An acidic surface with an oily patch asks two things of a binder: nonpolar side chains that fit the patch, and polar partners for carboxylates that are costly to strip of water. The DUF4259 domain-containing protein from Micromonospora presents such a site, with helix-borne tryptophans and a leucine bordered by aspartates and glutamates.

Target sequence: MGAWDDGPFDNDSAADWCGDLHDADPPARPAMVRAALTTAALDTGYLDHDDAASAIAAAAIVASQMPGGEPITSPYAPDFLLAGESLDLDDDLPQLAVEALDRVLGHDSEWRSLWGEAGVSEFPQINKLRAVLSGPPELPGQIALL

Starting binder, a 63-residue miniprotein: PILDQFDPEEQRLFEQAMRLVARAEERGKLNSFRYRVLREMLAGTKAEPYFFELVDAYRRRAQ

Structure prediction before any mutation:
Amino acid sequence: MGAWDDGPFDNDSAADWCGDLHDADPPARPAMVRAALTTAALDTGYLDHDDAASAIAAAAIVASQMPGGEPITSPYAPDFLLAGESLDLDDDLPQLAVEALDRVLGHDSEWRSLWGEAGVSEFPQINKLRAVLSGPPELPGQIALL
Amino acid sequence: PILDQFDPEEQRLFEQAMRLVARAEERGKLNSFRYRVLREMLAGTKAEPYFFELVDAYRRRAQ
Repeated sequence: MGAWDDGPFDNDSAADWCGDLHDADPPARPAMVRAALTTAALDTGYLDHDDAASAIAAAAIVASQMPGGEPITSPYAPDFLLAGESLDLDDDLPQLAVEALDRVLGHDSEWRSLWGEAGVSEFPQINKLRAVLSGPPELPGQIALL
Repeated sequence: PILDQFDPEEQRLFEQAMRLVARAEERGKLNSFRYRVLREMLAGTKAEPYFFELVDAYRRRAQ
């Protein structure tokens, strides 16, 4: 029972998408992040692995700008993000990213299916992103706040 | 013949990996993503270095 331990940017599809993001006019970059998430979240057919990889990278960018999110440190991420710049991302993008990640791990996903053929059944990197995007988890062993 | 050197699980994984390559080649899609999946499928097996030597040689000849 294997776990997917690659970083969100550690593949050619994600790196290519990040290159496109880097090369785009800066005002267009938030729309590119939204488009990558929308492509995965709204796909009703068989989600292509390139689209899934781009959505994971986009979700990592959104998560990095949220409370509890980790800074982006991958050398394959766009230079402007490594330099600490942020994108002007709409408030609905965290939820869209959750929906995209659920689709990536869901039924009829090429990405999920091929990793399954390799015996990979756990995706802790994606689960961590999803948790950040969904907001702070309820703390273990503490009385839930009302 | 070479598969006789592998235990049954390694033979199964090698054959599964070859089927994935065959499917990918039919669609013209043996790309870095599928290559990474194949590496994970065979990781730590005695079949791994032999499999990738064969695939890499095949890809060189196909170019």

All structures here, and all gains and losses in affinity, are computed rather than measured.

The binder's second helix lays Phe33, Val37, Glu40 and Met41 along the target's nonpolar patch, which includes Trp111, Leu114, Trp115 and Ala118, while Arg34 and Arg36 reach nearby acids. Its first helix contributes Gln16, Leu20 and Arg23. Mutations are always in the binder, and the residues they touch are the target's. Each mutant is made from, and compared with, the incumbent, the best design so far.

## Positions 29 and 37

Lys29→Asn alters a loop residue that grazes the target's Asp48, and Val37→Met lengthens a side chain resting on Leu114 and Trp115. In silico, affinity falls far below the incumbent's. No reliable binding arrangement emerges. Methionine may be too long for valine's place, though the loop mutation could also be responsible.

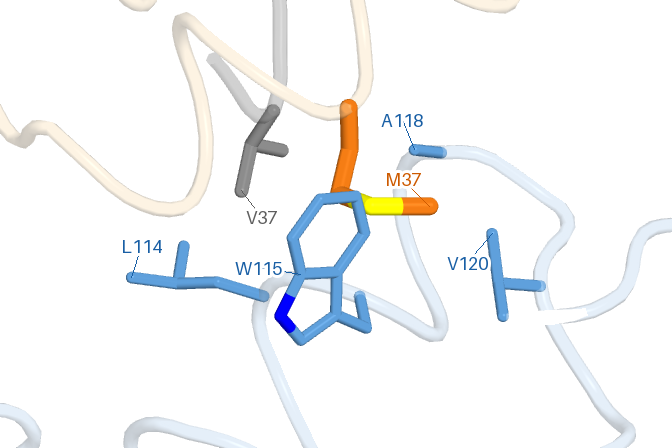
Val37→Met overlaid on the earlier pose, with the old side chain gray, the new one orange, and target Leu114, Trp115, Ala118 and Val120 blue. Here and below, any dashes link polar atoms that lie close in one sampled model; the description keeps to bonds found in a majority of the models.

## Positions 32 and 40

Ser32→Gly removes a hydroxyl from a residue hydrogen-bonded to the target's Asp12. Glu40→Ala trims a side chain lying against Trp115, Ala118 and Val120. Predicted affinity is greatly diminished, and the binder's placement becomes uncertain. Both mutations take away contact surface, and glycine may also loosen the second helix.

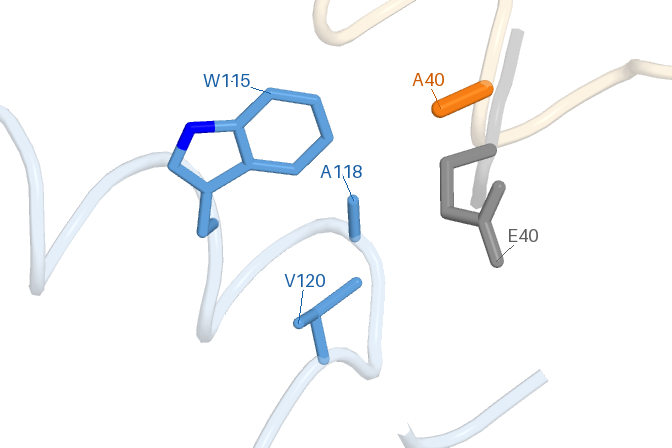
Glu40→Ala beside target Trp115, Ala118 and Val120.

## Positions 20 and 36

Leu20→Asp puts a charge on a residue touching the target's Leu114. Arg36→Ile removes one that pairs with Asp6, from a side chain also lying on Trp115. The combination seems to hurt predicted binding badly, leaving no credible complex. Both mutations make the binder more negative, probably a liability against an acidic site.

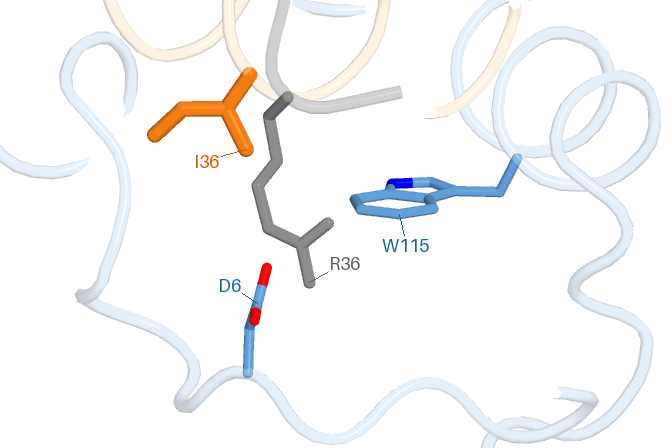
Arg36→Ile beside target Asp6 and Trp115.

## Position 36

Arg36→Leu alone changes the residue that meets the target's Asp6 and Trp115. The mutant is expected to grip far less firmly than the incumbent, and it finds no settled position. Leucine could in principle cover a tryptophan but offers an aspartate nothing, so the lost salt bridge is a likely part of the cost.

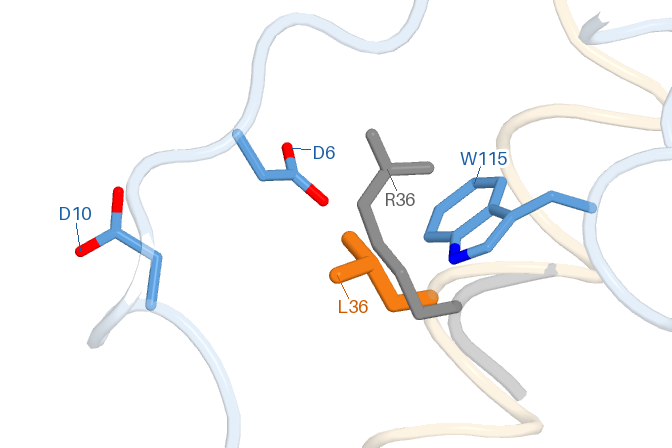
Arg36→Leu beside target Asp6, Asp10 and Trp115.

## Positions 3, 33 and 34

Leu3→Met changes a loop residue with no lasting target contact. Phe33→Ile replaces a ring touching the target's His49, Trp111, Leu114 and Trp115, and Arg34→His replaces a residue that pairs with Glu110 and leans on Leu114. Computed affinity improves, and this mutant becomes the incumbent.

Met3 stays clear of the target, Ile33 keeps His49 and Trp111, and His34 lies against His49 and Leu114. Smaller side chains may seat the helix better, but the reduced contacts do not explain the gain, and no single mutation can be credited.

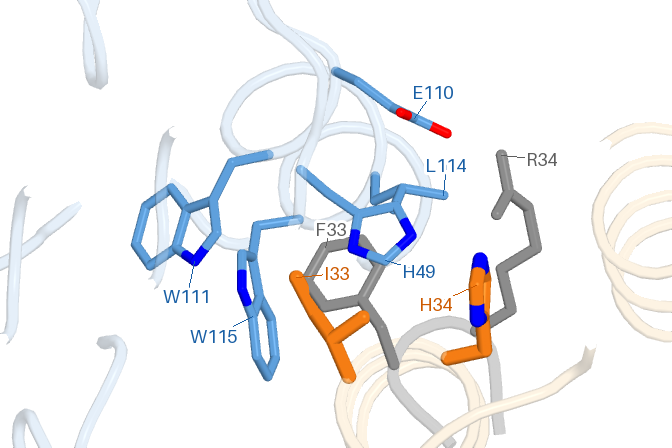
Phe33→Ile and Arg34→His beside target His49, Glu110, Trp111, Leu114 and Trp115.

## Positions 33 and 34

Ile33→Ser makes the residue against the target's His49 and Trp111 small and polar, while His34→Tyr enlarges the ring against His49 and Leu114. Modelled affinity is much diminished, with no dependable docking. Serine probably gives up useful nonpolar surface, and tyrosine may crowd its neighbors.

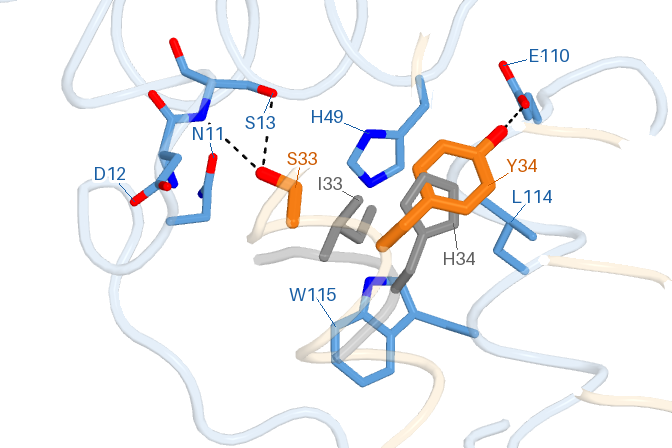
Ile33→Ser and His34→Tyr with nearby target residues, including His49, Glu110, Leu114 and Trp115.

## Position 37

Val37→Thr exchanges a methyl for a hydroxyl where the binder rests on the target's Leu114 and Trp115. The change appears to do great harm to predicted binding, and no convincing complex forms. Since the shape is nearly unchanged, the likely cost is burying a hydroxyl against nonpolar surface, which suggests that this position needs hydrocarbon.

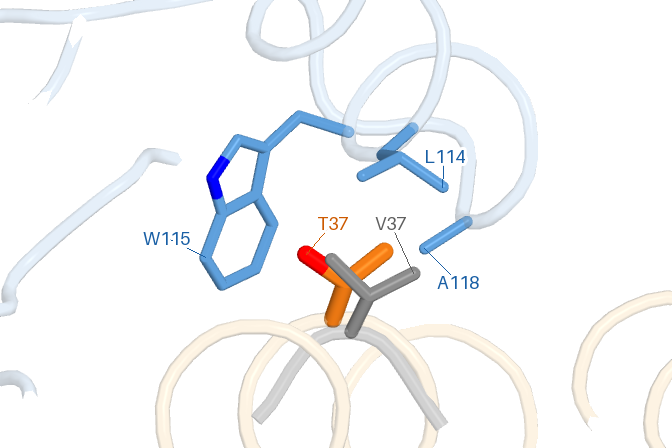
Val37→Thr overlaid on the earlier pose, beside target Leu114, Trp115 and Ala118.

## Positions 16, 32 and 36

Gln16→Phe replaces a hydrogen-bond partner of the target's Glu117 backbone, and Ser32→Ala a partner of the Asp12 backbone. Arg36→Leu removes an arginine that now pairs with both Asp5 and Asp6 while touching Trp115. The predicted grip is far weaker than the incumbent's, and the binding geometry is unresolved. Leu36 was already costly alone, so little can be inferred about the other mutations.

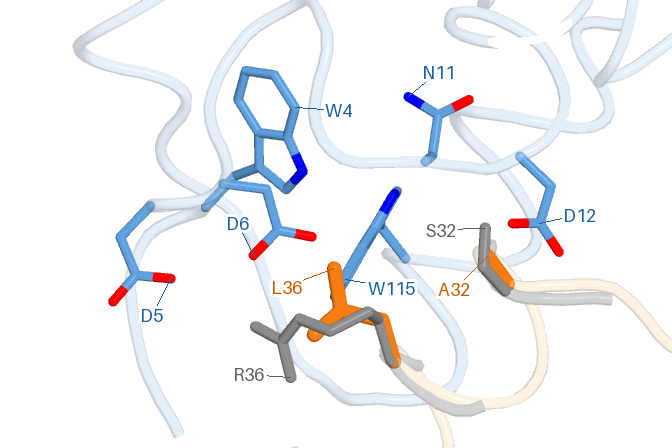
Arg36→Leu and Ser32→Ala overlaid on the earlier pose, near target Asp5, Asp6, Asp12 and Trp115.

## Position 36 again

Arg36→Trp substitutes an aromatic ring for the side chain spanning the target's Asp5, Asp6 and Trp115. In silico, affinity declines relative to the incumbent. Trp36 still lies against Trp115, but the salt bridges are gone. Nonpolar contact apparently does only part of arginine's job.

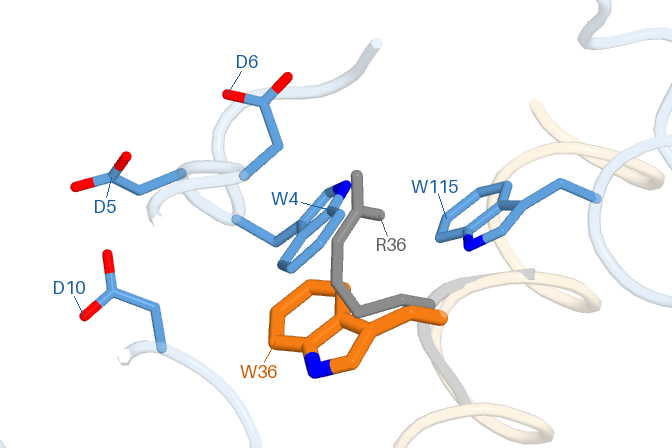
Arg36→Trp beside target Trp4, Asp5, Asp6, Asp10 and Trp115.

## Position 20

Leu20→Asp, this time alone, changes the first helix's contact with the target's Leu114. Predicted affinity drops steeply, and the binder cannot be placed with assurance. A carboxylate here would probably lose water against leucine and be repelled by nearby Glu117.

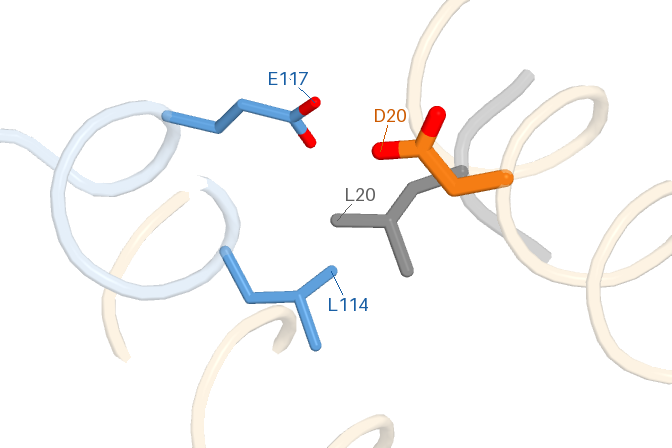
Leu20→Asp beside target Leu114 and Glu117.

## Positions 18 and 34

Met18→Ile alters a first-helix residue with no persistent target contact. His34→Arg restores the original side chain where histidine touches the target's His49 and Leu114. The pair seems to hurt modelled binding severely, giving no trustworthy complex. Arginine may suit position 34 less well once Ile33 is its neighbor, or β-branched Ile18 may disturb the binder's own fold.

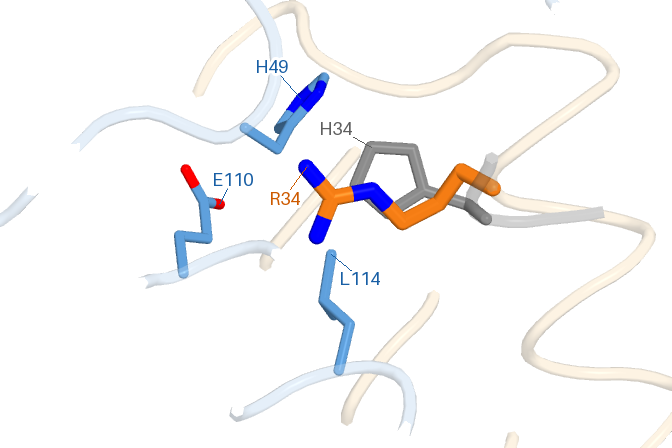
His34→Arg overlaid on the earlier pose, beside target His49, Glu110 and Leu114.

## Positions 20, 33 and 41

Leu20→Trp adds bulk against the target's Leu114, Ile33→Thr adds polarity against His49 and Trp111, and Met41→Leu branches a side chain lying on Glu117 and Ala118. The mutant is predicted to hold far less firmly and has no well-defined bound position. The result echoes the mutant carrying polar Ser33, although crowding at 20 or 41 is also plausible.

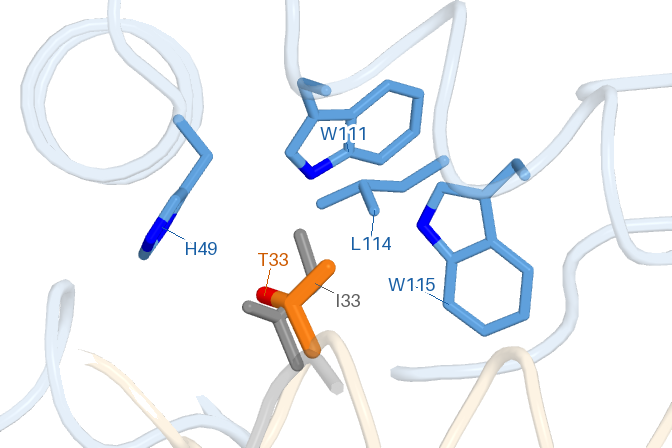
Ile33→Thr overlaid on the earlier pose, beside target His49, Trp111, Leu114 and Trp115.

## Positions 36 and 40

Arg36→Ala truncates the partner of the target's Asp5, Asp6 and Trp115. Glu40→Asn shortens the residue on Trp115, Ala118 and Val120. Computed affinity declines, with both new residues touching only Trp115. Lost charge pairing and lost surface probably contribute. The contacts do not explain why this mutant suffers less than those carrying Leu36.

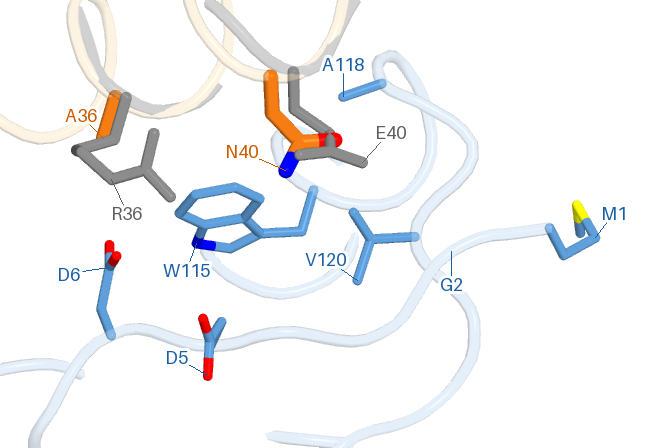
Glu40→Asn and Arg36→Ala near target Asp5, Asp6, Trp115, Ala118 and Val120.

## Positions 20, 23 and 37

Leu20→Tyr and Val37→Ile enlarge residues that meet the target's Leu114, the latter also touching Trp115. Arg23→Gln neutralizes the partner of Glu117. Predicted affinity is sharply diminished, and no clear binding mode remains. Crowding around Leu114 or the loss of the salt bridge could account for it.

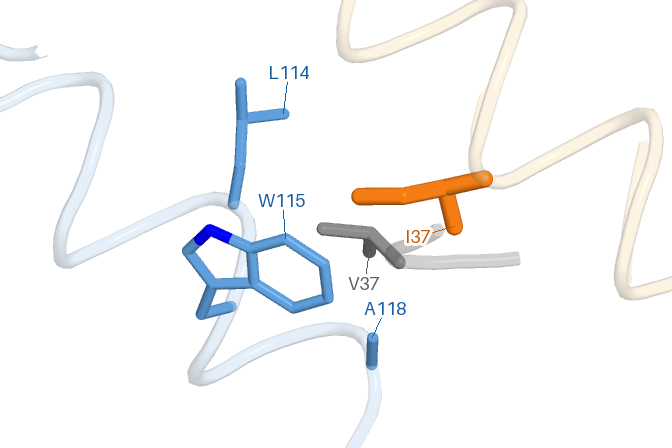
Val37→Ile beside target Leu114, Trp115 and Ala118.

## Position 31

Asn31→Ser shortens a loop residue that brushes the target's Asp12, Ser13, His49 and Asp50. The change seems to help predicted binding, and the mutant becomes the incumbent. Ser31 only grazes His49, but the binder's Ile33 gains contact with Trp115. A smaller residue just before the second helix may let that helix settle more comfortably.

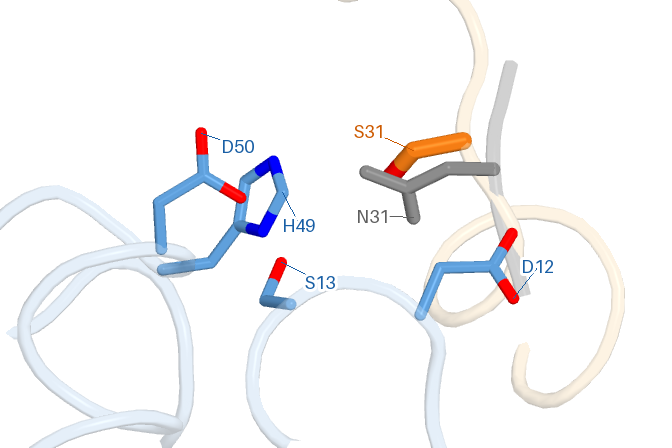
Asn31→Ser beside target Asp12, Ser13, His49 and Asp50.

## Positions 31, 32 and 41

Ser31→Glu, Ser32→Asp and Met41→Glu introduce acids at residues that respectively graze the target's His49, hydrogen-bond to Asp12, and lie on Glu117 and Ala118. The expected grip is far weaker than the incumbent's, with no reliable docked structure. Repulsion is the likely cause, since each new carboxylate would sit near one of the target's.

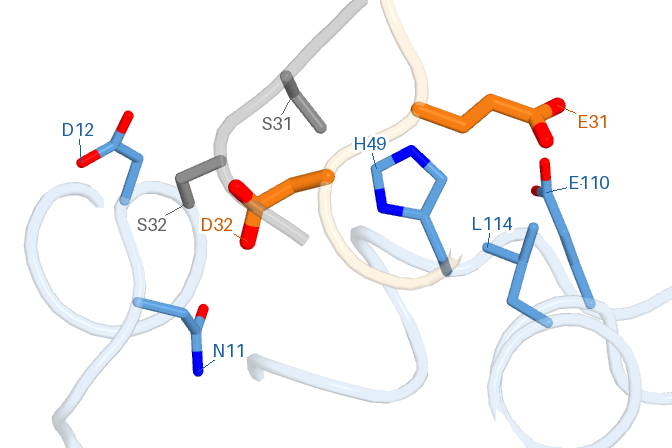
Ser32→Asp and Ser31→Glu overlaid on the earlier pose, near target Asn11, Asp12 and His49.

## Positions 29 and 40

Lys29→Arg changes a loop residue that now makes no regular target contact. Glu40→Val replaces the acid lying on the target's Trp115, Ala118 and Val120. In silico, affinity improves, and both mutations pass into the incumbent.

Arg29 also stays free of the target, while Val40 keeps Trp115 and Ala118. Valine plausibly supplies nonpolar surface without bringing negative charge to an acidic site, though its effect is not separated from that of Arg29.

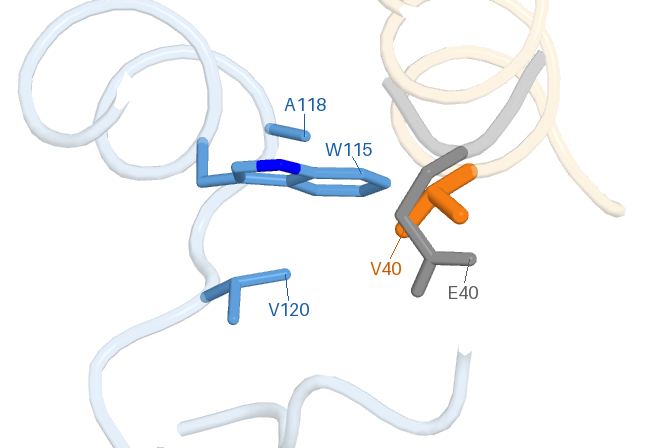
Glu40→Val beside target Trp115, Ala118 and Val120.

## Positions 20, 31 and 36

Leu20→His changes the contact with the target's Leu114, Ser31→Thr enlarges a residue skimming Asp12 and His49, and Arg36→His replaces the partner of Asp5, Asp6 and Trp115. Modelled affinity is diminished versus the incumbent.

His20 keeps Leu114 and hydrogen-bonds to Glu117, Thr31 bonds to His49, and His36 bonds to Asp6 while touching Trp115. The binder's Ile33 leaves Trp111, Leu114 and Trp115 for Asn11. The new hydrogen bonds may not repay the loss of arginine's salt bridges, as histidine is mostly uncharged.

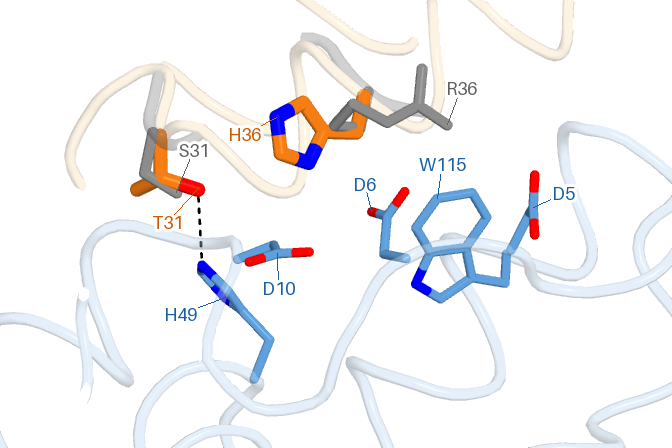
Arg36→His and Ser31→Thr beside target Asp5, Asp6, Asp10, His49 and Trp115.

## Positions 17 and 20

Ala17→Gly trims a first-helix residue with no sustained target contact, and Leu20→Ile reshapes the side chain on the target's Leu114. The pair appears to help predicted binding, and the mutant becomes the incumbent.

Gly17 remains off the interface, and Ile20 now lies against Glu117. The binder's Ile33 loses Trp111, Leu114 and Trp115, but its Arg29 forms salt bridges with Asp12 and Asp50 and a hydrogen bond with Ser13. A shift in seating may bring this arginine within reach of the acids, though which mutation drives it is unknown.

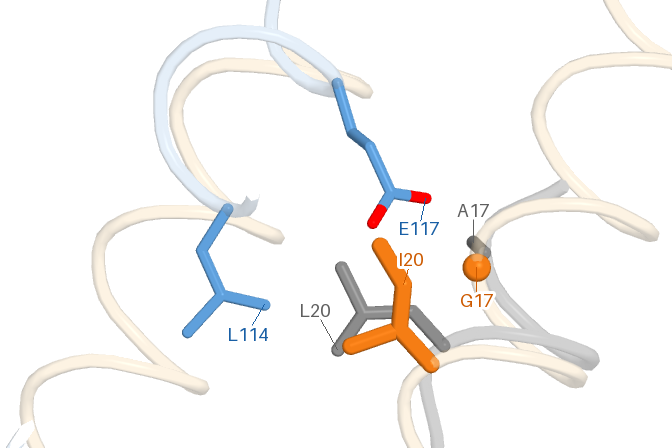
Leu20→Ile and Ala17→Gly beside target Leu114 and Glu117.

## What the site asks of a binder

This last incumbent is the best design overall, predicted to bind far better than the start and with a confidently modelled interface. It carries Leu3→Met, Ala17→Gly, Leu20→Ile, Lys29→Arg, Asn31→Ser, Phe33→Ile, Arg34→His and Glu40→Val.

Final binder: PIMDQFDPEEQRLFEQGMRIVARAEERGRLSSIHYRVLRVMLAGTKAEPYFFELVDAYRRRAQ

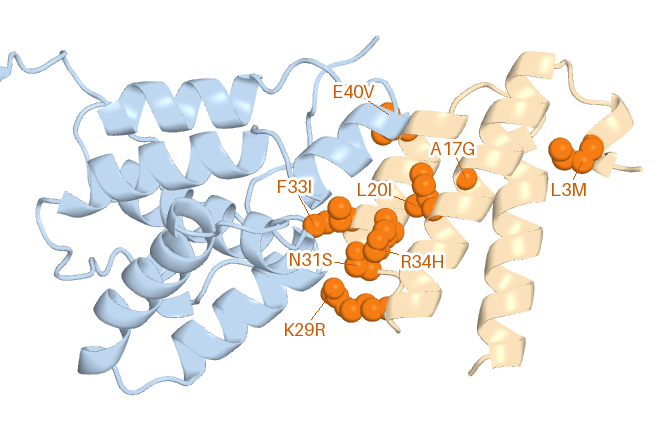
The final complex, with the target pale blue, the binder pale orange, and side chains that differ from the start as orange spheres.

The predictions favor a compact nonpolar center. The binder's Val37 covers the target's Leu114 and Trp115, flanked by His34 on Leu114, Val40 on Trp115 and Ala118, and Met41 on Ala118. Medium-sized aliphatic residues suit positions 20 and 33, although both change partners as the binder shifts.

Around that center, they favor positive charge. The binder's Arg36 pairs with the target's Asp5 and Asp6 while lying on Trp115, and every mutant replacing it is predicted to bind less well. Arg23 meets Glu117, Arg27 meets Glu110, and Arg29 meets Asp12 and Asp50, though these pairings are not tested individually. Small polar residues suit the start of the second helix, with Ser31 bonding to the target's His49 and Ser32 to Asp12, while Gln16 in the first helix bonds to the backbone of Glu117.

The clearest things to avoid, by these predictions, are losing Arg36, placing an acid at 20 and placing a hydroxyl at 37. Evidence from combined mutations also argues against polar residues at 33, large side chains at 20 or 37, and new acids at 31, 32 or 41.